Mutating an antibody Fv against a DUF4440 domain-containing protein

The target is a DUF4440 domain-containing protein from Alphaproteobacteria.

Target sequence: MSEHQESIDAAMAILDDFMRSLNASDEAGVNQSFNFPHVRFTGGGDVKIFPEPGDYHLSYFRERTEADGWRRSDWDRREVIHAGPNKVHFDTQFSRYRADGSVIGSYTSIYIVTCLDGKWGIQARSSYAL

Starting Fv, numbered sequentially along each chain: VH: EVQLVESGGGLVKPGGSLKLSCAASGFYLYQNRMSWVRQTPEKRLEWVAMINLSGDEKYYPDSVKGRFTISRDNAKNTLYLQMSSLRSEDTAMYYCARSDPIFKRSYWGQGTLVTVSA VL: DIQMTQSPASQSASLGESVTITCLASQTIDDFLAWYQQKPGKSPQLLIYAATNLADGVPSRFSGSGSGTKFSFKISSLQAEDFVSYYCQQKYMSTRTFGGGTKLEIK

Backbone model:
């Protein structure tokens, strides 16, 4: 067991909620898995900022991924870099899949999950995915 | 250091059941996609089960679907393979392994032998 | 399921020679192919991931190439410890399938 295991477990659950919500096209669930302001450093070098709850729209994701035949994403690995009482940094990899289960691509990412006023959420992420 | 240690293999009659265990140390199972892979006496490698990080997606080839179930216990950091309706062709060395599409380093256990014979 | 046809099933060679092993996929698997080495009595060990990339700690005499449906694995300047078995595996579909294996034997 690692120091700050309760923080790690809570942050892992948030990453699961994010992925589940994304795969279910549940925009409210995706926003709920974030802390705001939410920041994404994209694989294309852009910085996307979502200042307030509800600012993330699934159309943003779908416009980037629909041409590739995206059906779902899933985590390949999630390793803790640093953990504290209110923040966990992850080195992750996730993969995007087509409806037939074939892999579109696999992408490394950094995820920063924070606890603000008792609520865990993804505050920032930097990924090699567009 | 990363270790995967399989146990629970043995001799069982056709139609029987057996539950394999894989104890993980040096990492946590919920951090990684995990699989069971078997090697037959003819040295063929066959994937038989995979579980995603959250545990809500489980995958099996047709040859074992409905007979084998992968599961894990995060508190014990242990992966399981429940096997039922065993057949002689299920005789193999069973390995647990970390599994992802582009992992730079893979880890496999040393295996546990399952023999299905009358 | 994606069938992986690995050839040859066995190969004889001398120390210092080079060998090439081939895997053919029944459909495109892009570059989601791995190569494993298996020593007697041991579990498989990753050598190559994503068709061309050396896994951590793998000597540079090992190399992989190919994409789509045809893949090659080459060992240059064979060492005594290289005369073991090798397997390819596709990671394109969740139904991970392996090639039939190649046993490399010393002449």
């Amino acid at each position: 067991m690692s120091e700050h295991q309760e923080s790690i477990d809570a942050a892992m659950a948030i990453l699961d909620d994010f992925m589940r919500s994304l795969n279910a096209s549940d925009e409210a669930g995706v926003n709920q898995s974030f802390n705001f302001p939410h920041v994404r450093f994209t694989g294309g070098g852009d910085v996307k900022i979502f200042p307030e709850p509800g600012d993330y729209h699934l159309s943003y994701f779908r416009e980037r991924t629909e041409a590739d035949g995206w059906r779902r994403s899933d985590w390949d690995r999630r390793e803790v870099i640093h953990a504290g009482p209110n923040k966990v940094h992850f080195d992750t990899q996730f993969s995007r899949y087509r409806a037939d289960g074939s892999v579109i691509g696999s992408y490394t990412s950094i995820y920063i999950v924070t606890c603000l006023d008792g609520k865990w959420g993804i505050q920032a992420r930097s990924s090699y995915a567009l | 250091e990363v270790q995967l240690v399989e146990s629970g293999g043995g001799l069982v009659k056709p139609g029987g059941s057996l539950k394999l265990s894989c104890a993980a140390s040096g990492f946590y199972l919920y951090q990684n996609r995990m699989s069971w892979v078997r090697q037959t006496p003819e040295k063929r490698l066959e994937w038989v089960a995979m579980i995603n990080l959250s545990g809500d997606e489980k995958y099996y080839p047709d040859s074992v679907k409905g007979r084998f179930t992968i599961s894990r216990d995060n508190a014990k950091n242990t992966l399981y393979l429940q096997m039922s309706s065993l057949r002689s062709e299920d005789t193999a060395m069973y390995y647990c392994a970390r599994s992802d599409p582009i992992f730079k380093r893979s880890y496999w256990g040393q295996g546990t032998l399952v023999t299905v014979s009358a | 399921d994606i069938q992986m046809t690995q050839s040859p099933a066995s190969q004889s060679a001398s120390l210092g020679e080079s060998v090439t092993i081939t895997c053919l996929a029944s459909q495109t698997i892009d570059d989601f192919l791995a190569w494993y080495q298996q020593k007697p009595g041991k579990s498989p060990q990753l050598l190559i991931y994503a068709a061309t990339n050396l896994a951590d700690g793998v000597p540079s005499r090992f190399s992989g190439s190919g994409s789509g449906t045809k893949f090659s694995f080459k060992i240059s300047s064979l060492q005594a410890e290289d005369f073991v078995s090798y397997y390819c595996q596709q990671k394109y579909m969740s139904t991970r399938t392996f090639g039939g294996g190649t046993k490399l034997e010393i002449k």

Every structure here was computed, and every statement about binding is a prediction from those models, not a measurement.

Trial 1 made VL Y92V in the starting design, the initial template. This CDR-L3 tyrosine hydrogen-bonded to target R98, lay against S102 and shared a backbone hydrogen bond with V103. With valine engineered in, the target was predicted to find the Fv a far looser partner. No reliable pose emerged, and the template stayed. Valine has neither the reach nor the hydroxyl of tyrosine, which probably cost it the hold on this target loop.

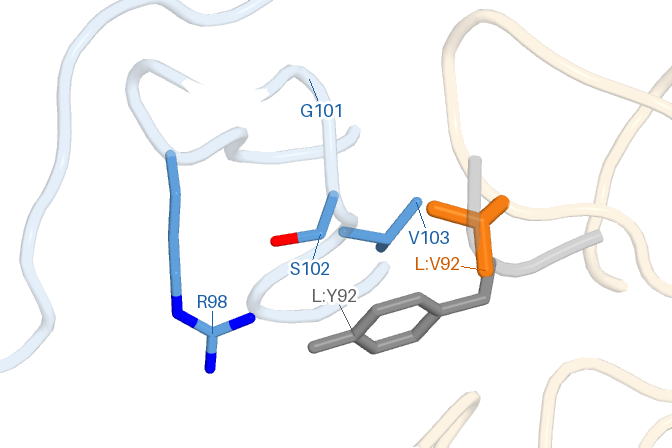
VL Y92V laid onto the template's pose, with the old side chain gray, the new one orange and target R98, G101, S102 and V103 blue. These views use one predicted model apiece and draw its polar contacts as dashes; the text counts only contacts that most of the models share.

Trial 2 combined VH Y30L + VH N52Y + VL Y92H + VL M93H. On the target, the old residues touched M12, D74, the loop around S102, and G101 and S102, respectively. Swapping these in gave a much weaker predicted binder, so none was kept. The model could not settle on a placement. Disturbing the D74 hydrogen bond and both CDR-L3 contact residues together may have been too much.

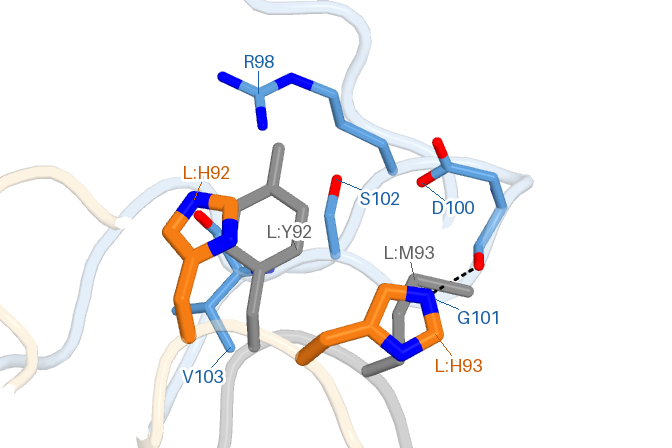
VL Y92H + VL M93H beside target R98 and D100 through V103.

Trial 3 was VH L53Q + VH P101R + VL Y92W. The leucine covered target W75 through R78, the proline rested on target D76, and the tyrosine held the target loop. The expected effect on affinity was strongly detrimental, and the template stood. There was no trustworthy pose to read. Keeping an aromatic ring at VL 92 was not enough here, though either VH mutation could have done the damage.

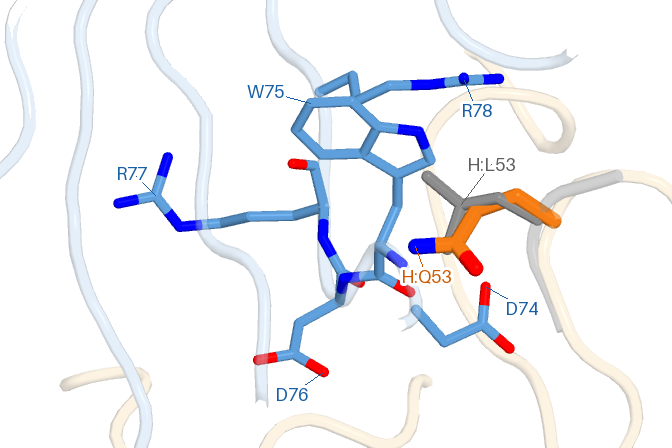
VH L53Q laid onto the template's pose, along target D74 through R78.

Trial 4 tested VL Y92S alone, replacing the residue that met target R98, S102 and V103. With serine in place, predicted binding fell, and the mutation was dropped. The pose was again uncertain. A hydroxyl on a short side chain apparently could not stand in for tyrosine, although the contacts do not explain why serine cost less than valine.

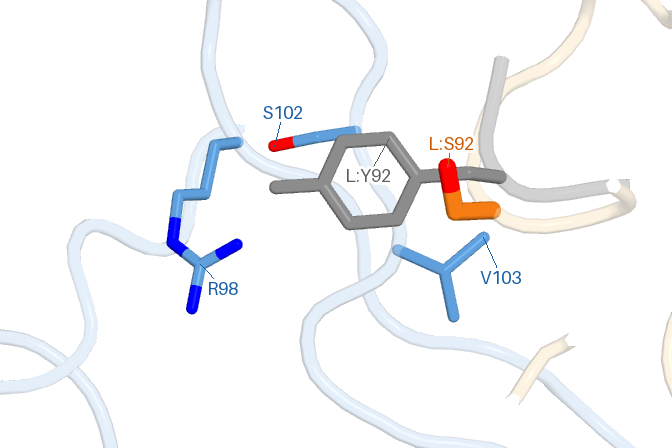
VL Y92S near target R98, S102 and V103.

Trial 5 brought in VH R33Y + VH P101L + VL S94Y. The arginine formed salt bridges with target D74 and D76 and hydrogen-bonded to Y97. The proline touched target D76, and the serine grazed target G101. Built this way, the Fv was modelled as a far looser partner and was set aside. It had no dependable pose. Removing a positive charge from beside two aspartates is a plausible cause, but was not tested alone.

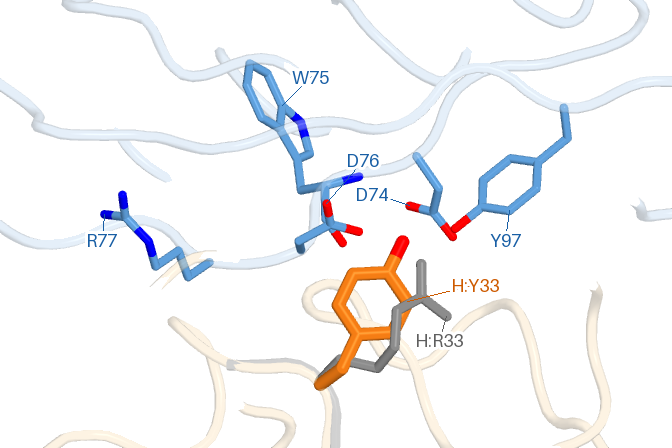
VH R33Y laid onto the template's pose, with target D74 through R77 and Y97.

Trial 6 made VH Y30S in CDR-H1, where the tyrosine leaned on M12 in a target helix. Swapping in serine produced a stronger predicted binder, which became the template. The serine made no lasting target contact. Elsewhere, VH R33 gained packing against target D76, while VH E57 lost its salt bridge to target R72. Removing the bulky ring may have let CDR-H1 sit better against the target strand.

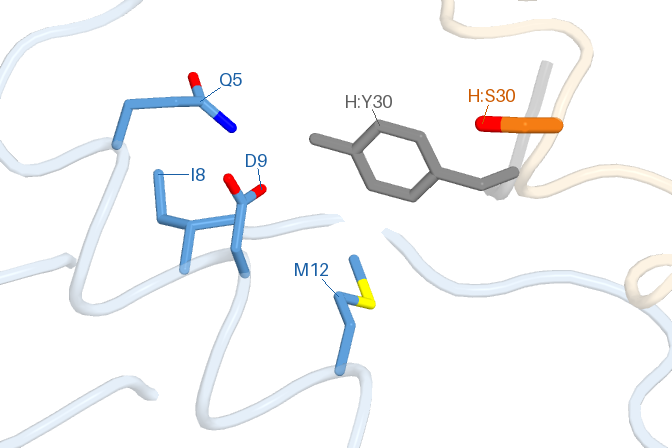
VH Y30S beside target Q5, I8, D9 and M12.

Trial 7 tried VH D100V + VH I102F + VL F32Y. In the template, the aspartate formed a salt bridge with target R77, the isoleucine touched target S106, and the phenylalanine lay on target V103 and G105. The computed effect on affinity was strongly beneficial, and all three were carried forward.

VH V100 now packed against target D76 and R77, and VH F102 stayed on target S106. VL Y32 contacted target V103 and S106, with hydrogen bonds to the backbone and side chain of S106. The VH E57 salt bridge returned, VH P101 gained a backbone hydrogen bond to target Q93, and VL Y92 added packing on target V103. The new hydroxyl and a snugger CDR-H3 could both have helped, so the credit belongs to the set.

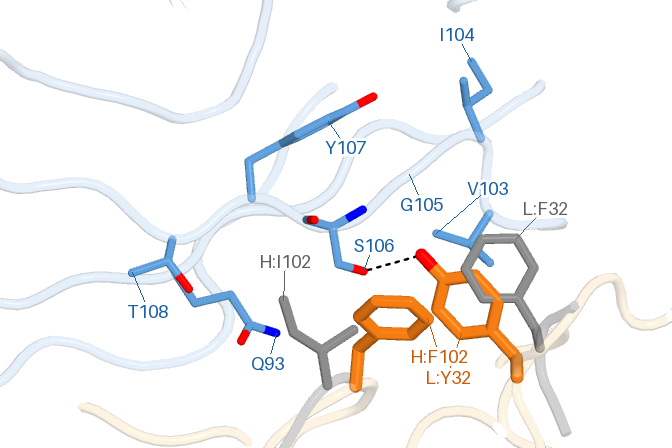
VL F32Y + VH I102F with target Q93 and V103 through T108.

Trial 8 was VH R105N + VL Y32F + VL Y92E + VL S94D. The arginine paired with target E79, the two tyrosines hydrogen-bonded to target S106 and R98, respectively, and the serine brushed target G101. With these in place, predicted binding fell sharply, and the template was retained. No convincing complex formed in the model. The set removed a salt-bridging charge and both tyrosine hydroxyls, and the added acids may also have been repelled by target D100.

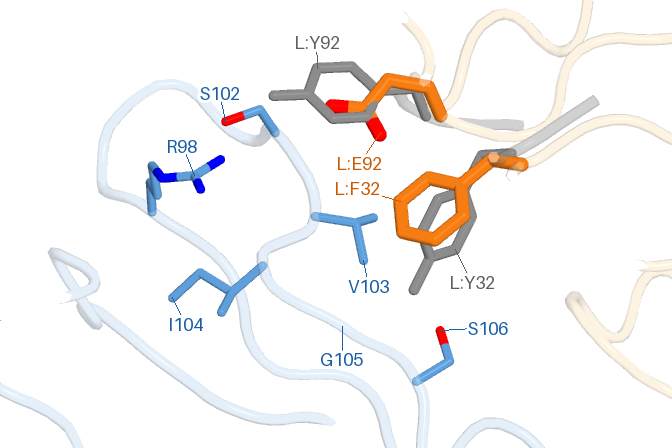
VL Y92E + VL Y32F with target R98 and S102 through S106.

Trial 9 made VH D56Y in CDR-H2, where the aspartate only skimmed target R72. With tyrosine engineered in, the target was expected to find the Fv a looser partner, so the aspartate stayed. The ring found no stable contact. A negative charge near target R72 may be useful even without a direct salt bridge.

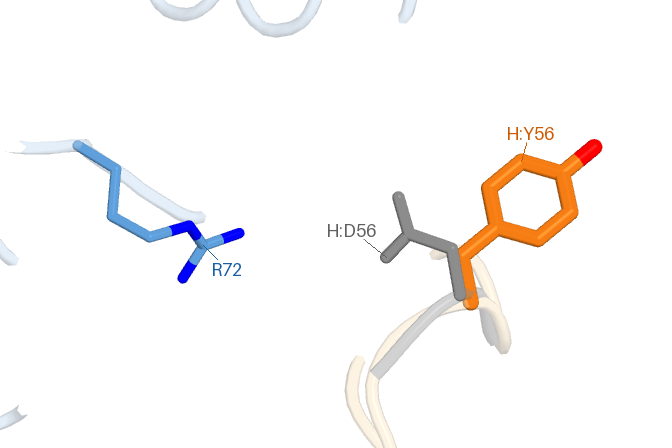
VH D56Y near target R72.

Trial 10 combined VH Y28T + VH L53Q + VH F102L + VL Y92D. On the target, the old residues met S2, W75 through R78, S106, and the loop around S102, respectively. Swapping them left a much weaker binder by prediction, and the template held.

VH Q53 kept most of the strand packing and hydrogen-bonded to target R78, but VH T28 lost contact, and VH L102 and VL D92 made only glancing contacts. VL M93 shifted from target S102 to Y97, and the VH E57 salt bridge broke. Trading three aromatic rings for smaller side chains probably cost more than the new hydrogen bond repaid.

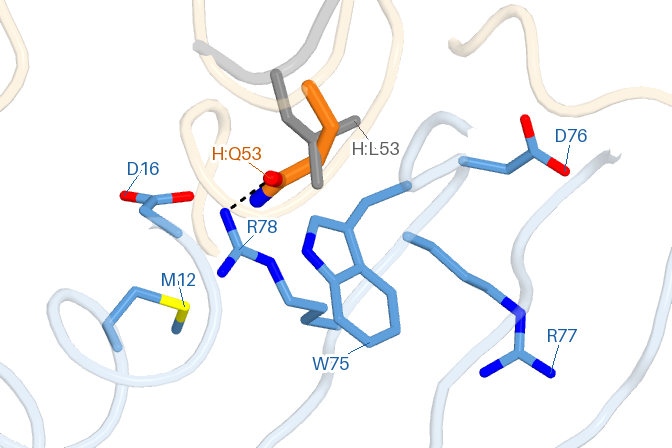
VH L53Q with target M12, D16 and W75 through R78.

Trial 11 was VH N52Y + VH R98K + VH F103Q. The asparagine hydrogen-bonded to target D74, the arginine just reached target E79, and the phenylalanine lay against target R77. The predicted effect on affinity was detrimental, and the set was discarded. VH Y52 packed against target D74 and Y97 without the hydrogen bond, while VH K98 and VH Q103 held no steady contacts. The added packing seemingly did not cover those losses.

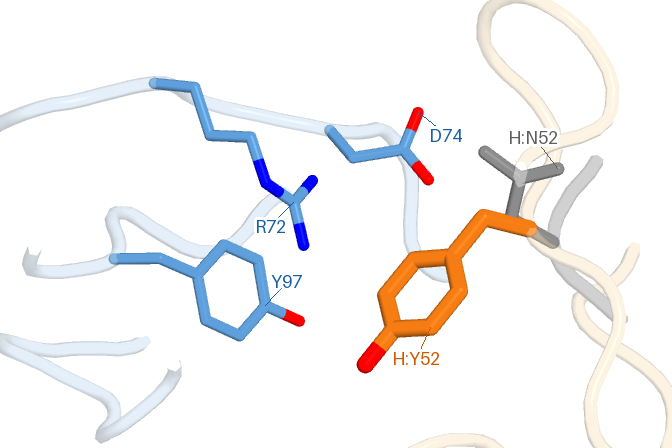
VH N52Y beside target R72, D74 and Y97.

Trial 12 introduced VH Q31Y + VH R33I + VH L53T + VL K91W. The glutamine touched target M12 and hydrogen-bonded to R78, the arginine bridged target D74 and D76, the leucine covered the same strand, and the lysine grazed target V103. With these in place, modelled binding fell steeply, leaving the template as it was. The Fv could not be placed reliably. As in trial 5, losing VH R33 is a reasonable suspect among several.

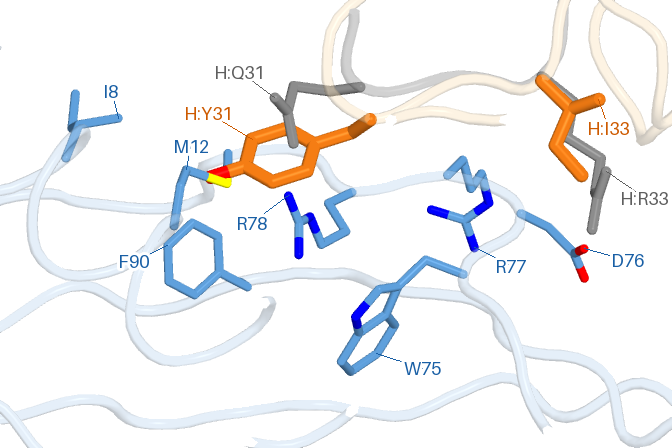
VH Q31Y + VH R33I laid onto the template's pose, with target I8, M12, W75 through R78 and F90.

Trial 13 made VH L53P + VH S54A + VL T52S + VL T95V. Only the leucine had steady contacts, along target W75 through R78. With this set engineered in, the target was predicted to find the Fv a tighter partner, and it became the template.

VH P53 kept target W75, D76 and R78, VH A54 lightly touched target D16 and R78, and neither VL residue engaged the target. VH S30 gained a backbone hydrogen bond to target R78, while VH Q31 came off target M12. Proline may have stiffened CDR-H2 in a useful shape, but its contribution was not isolated.

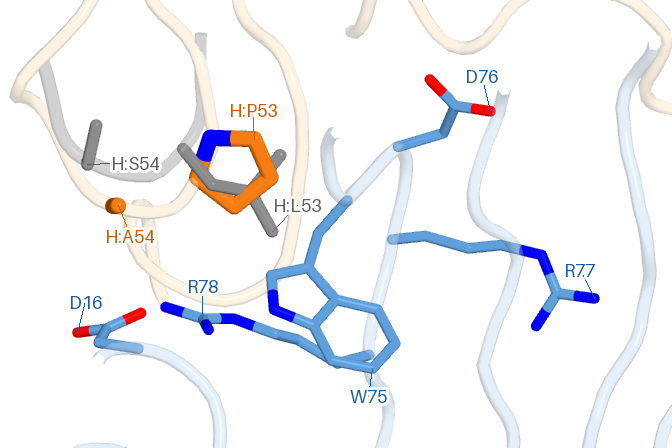
VH L53P + VH S54A with target D16 and W75 through R78.

Trial 14 tested VL S94T, at a serine in marginal contact with target Y97 and G101. Swapping in threonine left predicted binding about the same, so the template kept its serine. The threonine packed against target Y97 and formed a backbone hydrogen bond with G101. The contacts do not explain why this brought no clear gain.

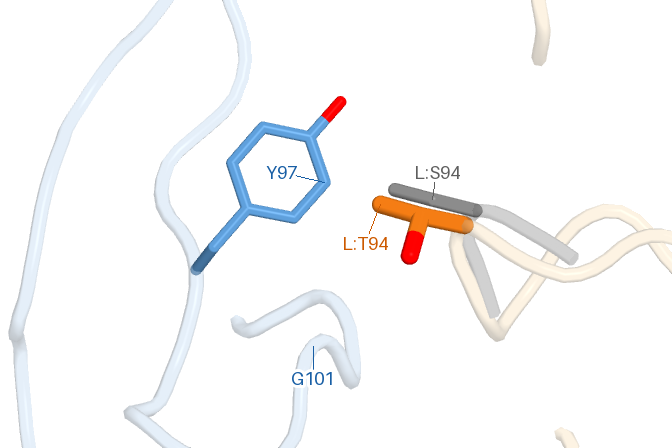
VL S94T beside target Y97 and G101.

The best design came from trial 13 and was predicted to bind far better than the start. It carried VH Y30S + L53P + S54A + D100V + I102F and VL F32Y + T52S + T95V.

Final Fv: VH: EVQLVESGGGLVKPGGSLKLSCAASGFYLSQNRMSWVRQTPEKRLEWVAMINPAGDEKYYPDSVKGRFTISRDNAKNTLYLQMSSLRSEDTAMYYCARSVPFFKRSYWGQGTLVTVSA VL: DIQMTQSPASQSASLGESVTITCLASQTIDDYLAWYQQKPGKSPQLLIYAASNLADGVPSRFSGSGSGTKFSFKISSLQAEDFVSYYCQQKYMSVRTFGGGTKLEIK

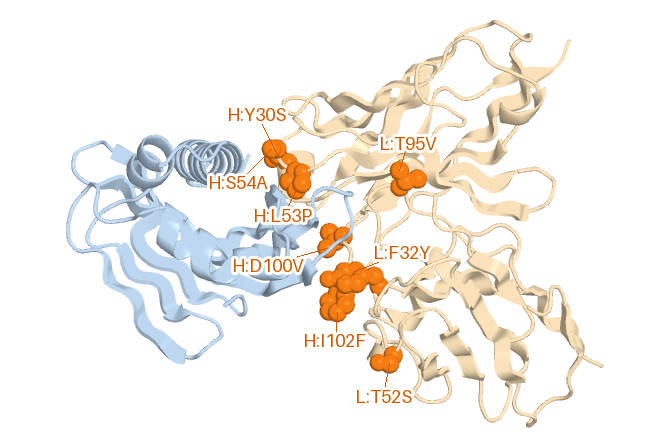
The whole final complex, with the target pale blue, the binder pale orange and the side chains that differ from the start as orange spheres.

The predictions favor a binder that holds two parts of this target. Along the charged strand from target R72 to E79, they favor complementary partners: VH R33 for D74 and D76, VH N52 for D74, VH E57 for R72, and VH R98 and VH R105 for E79. Around these they favor compact nonpolar residues at VH 53, 100 and 101, a ring at VH 103 against target R77, and a small serine at VH 30, with the CDR-H1 backbone hydrogen-bonding to the strand. From target R98 to S106, they favor tyrosines at VL 92 and VL 32, which both pack and hydrogen-bond, supported by VL M93 and VH F102.

Single mutations back the choices of VL Y92, VH S30 and VH D56, while the rest lean on modelled contacts and grouped mutations. The predictions argue against replacing VL Y92 or putting tyrosine at VH 56 and, less directly, against removing the charge of VH R33 or shrinking the CDR-H3 aromatics.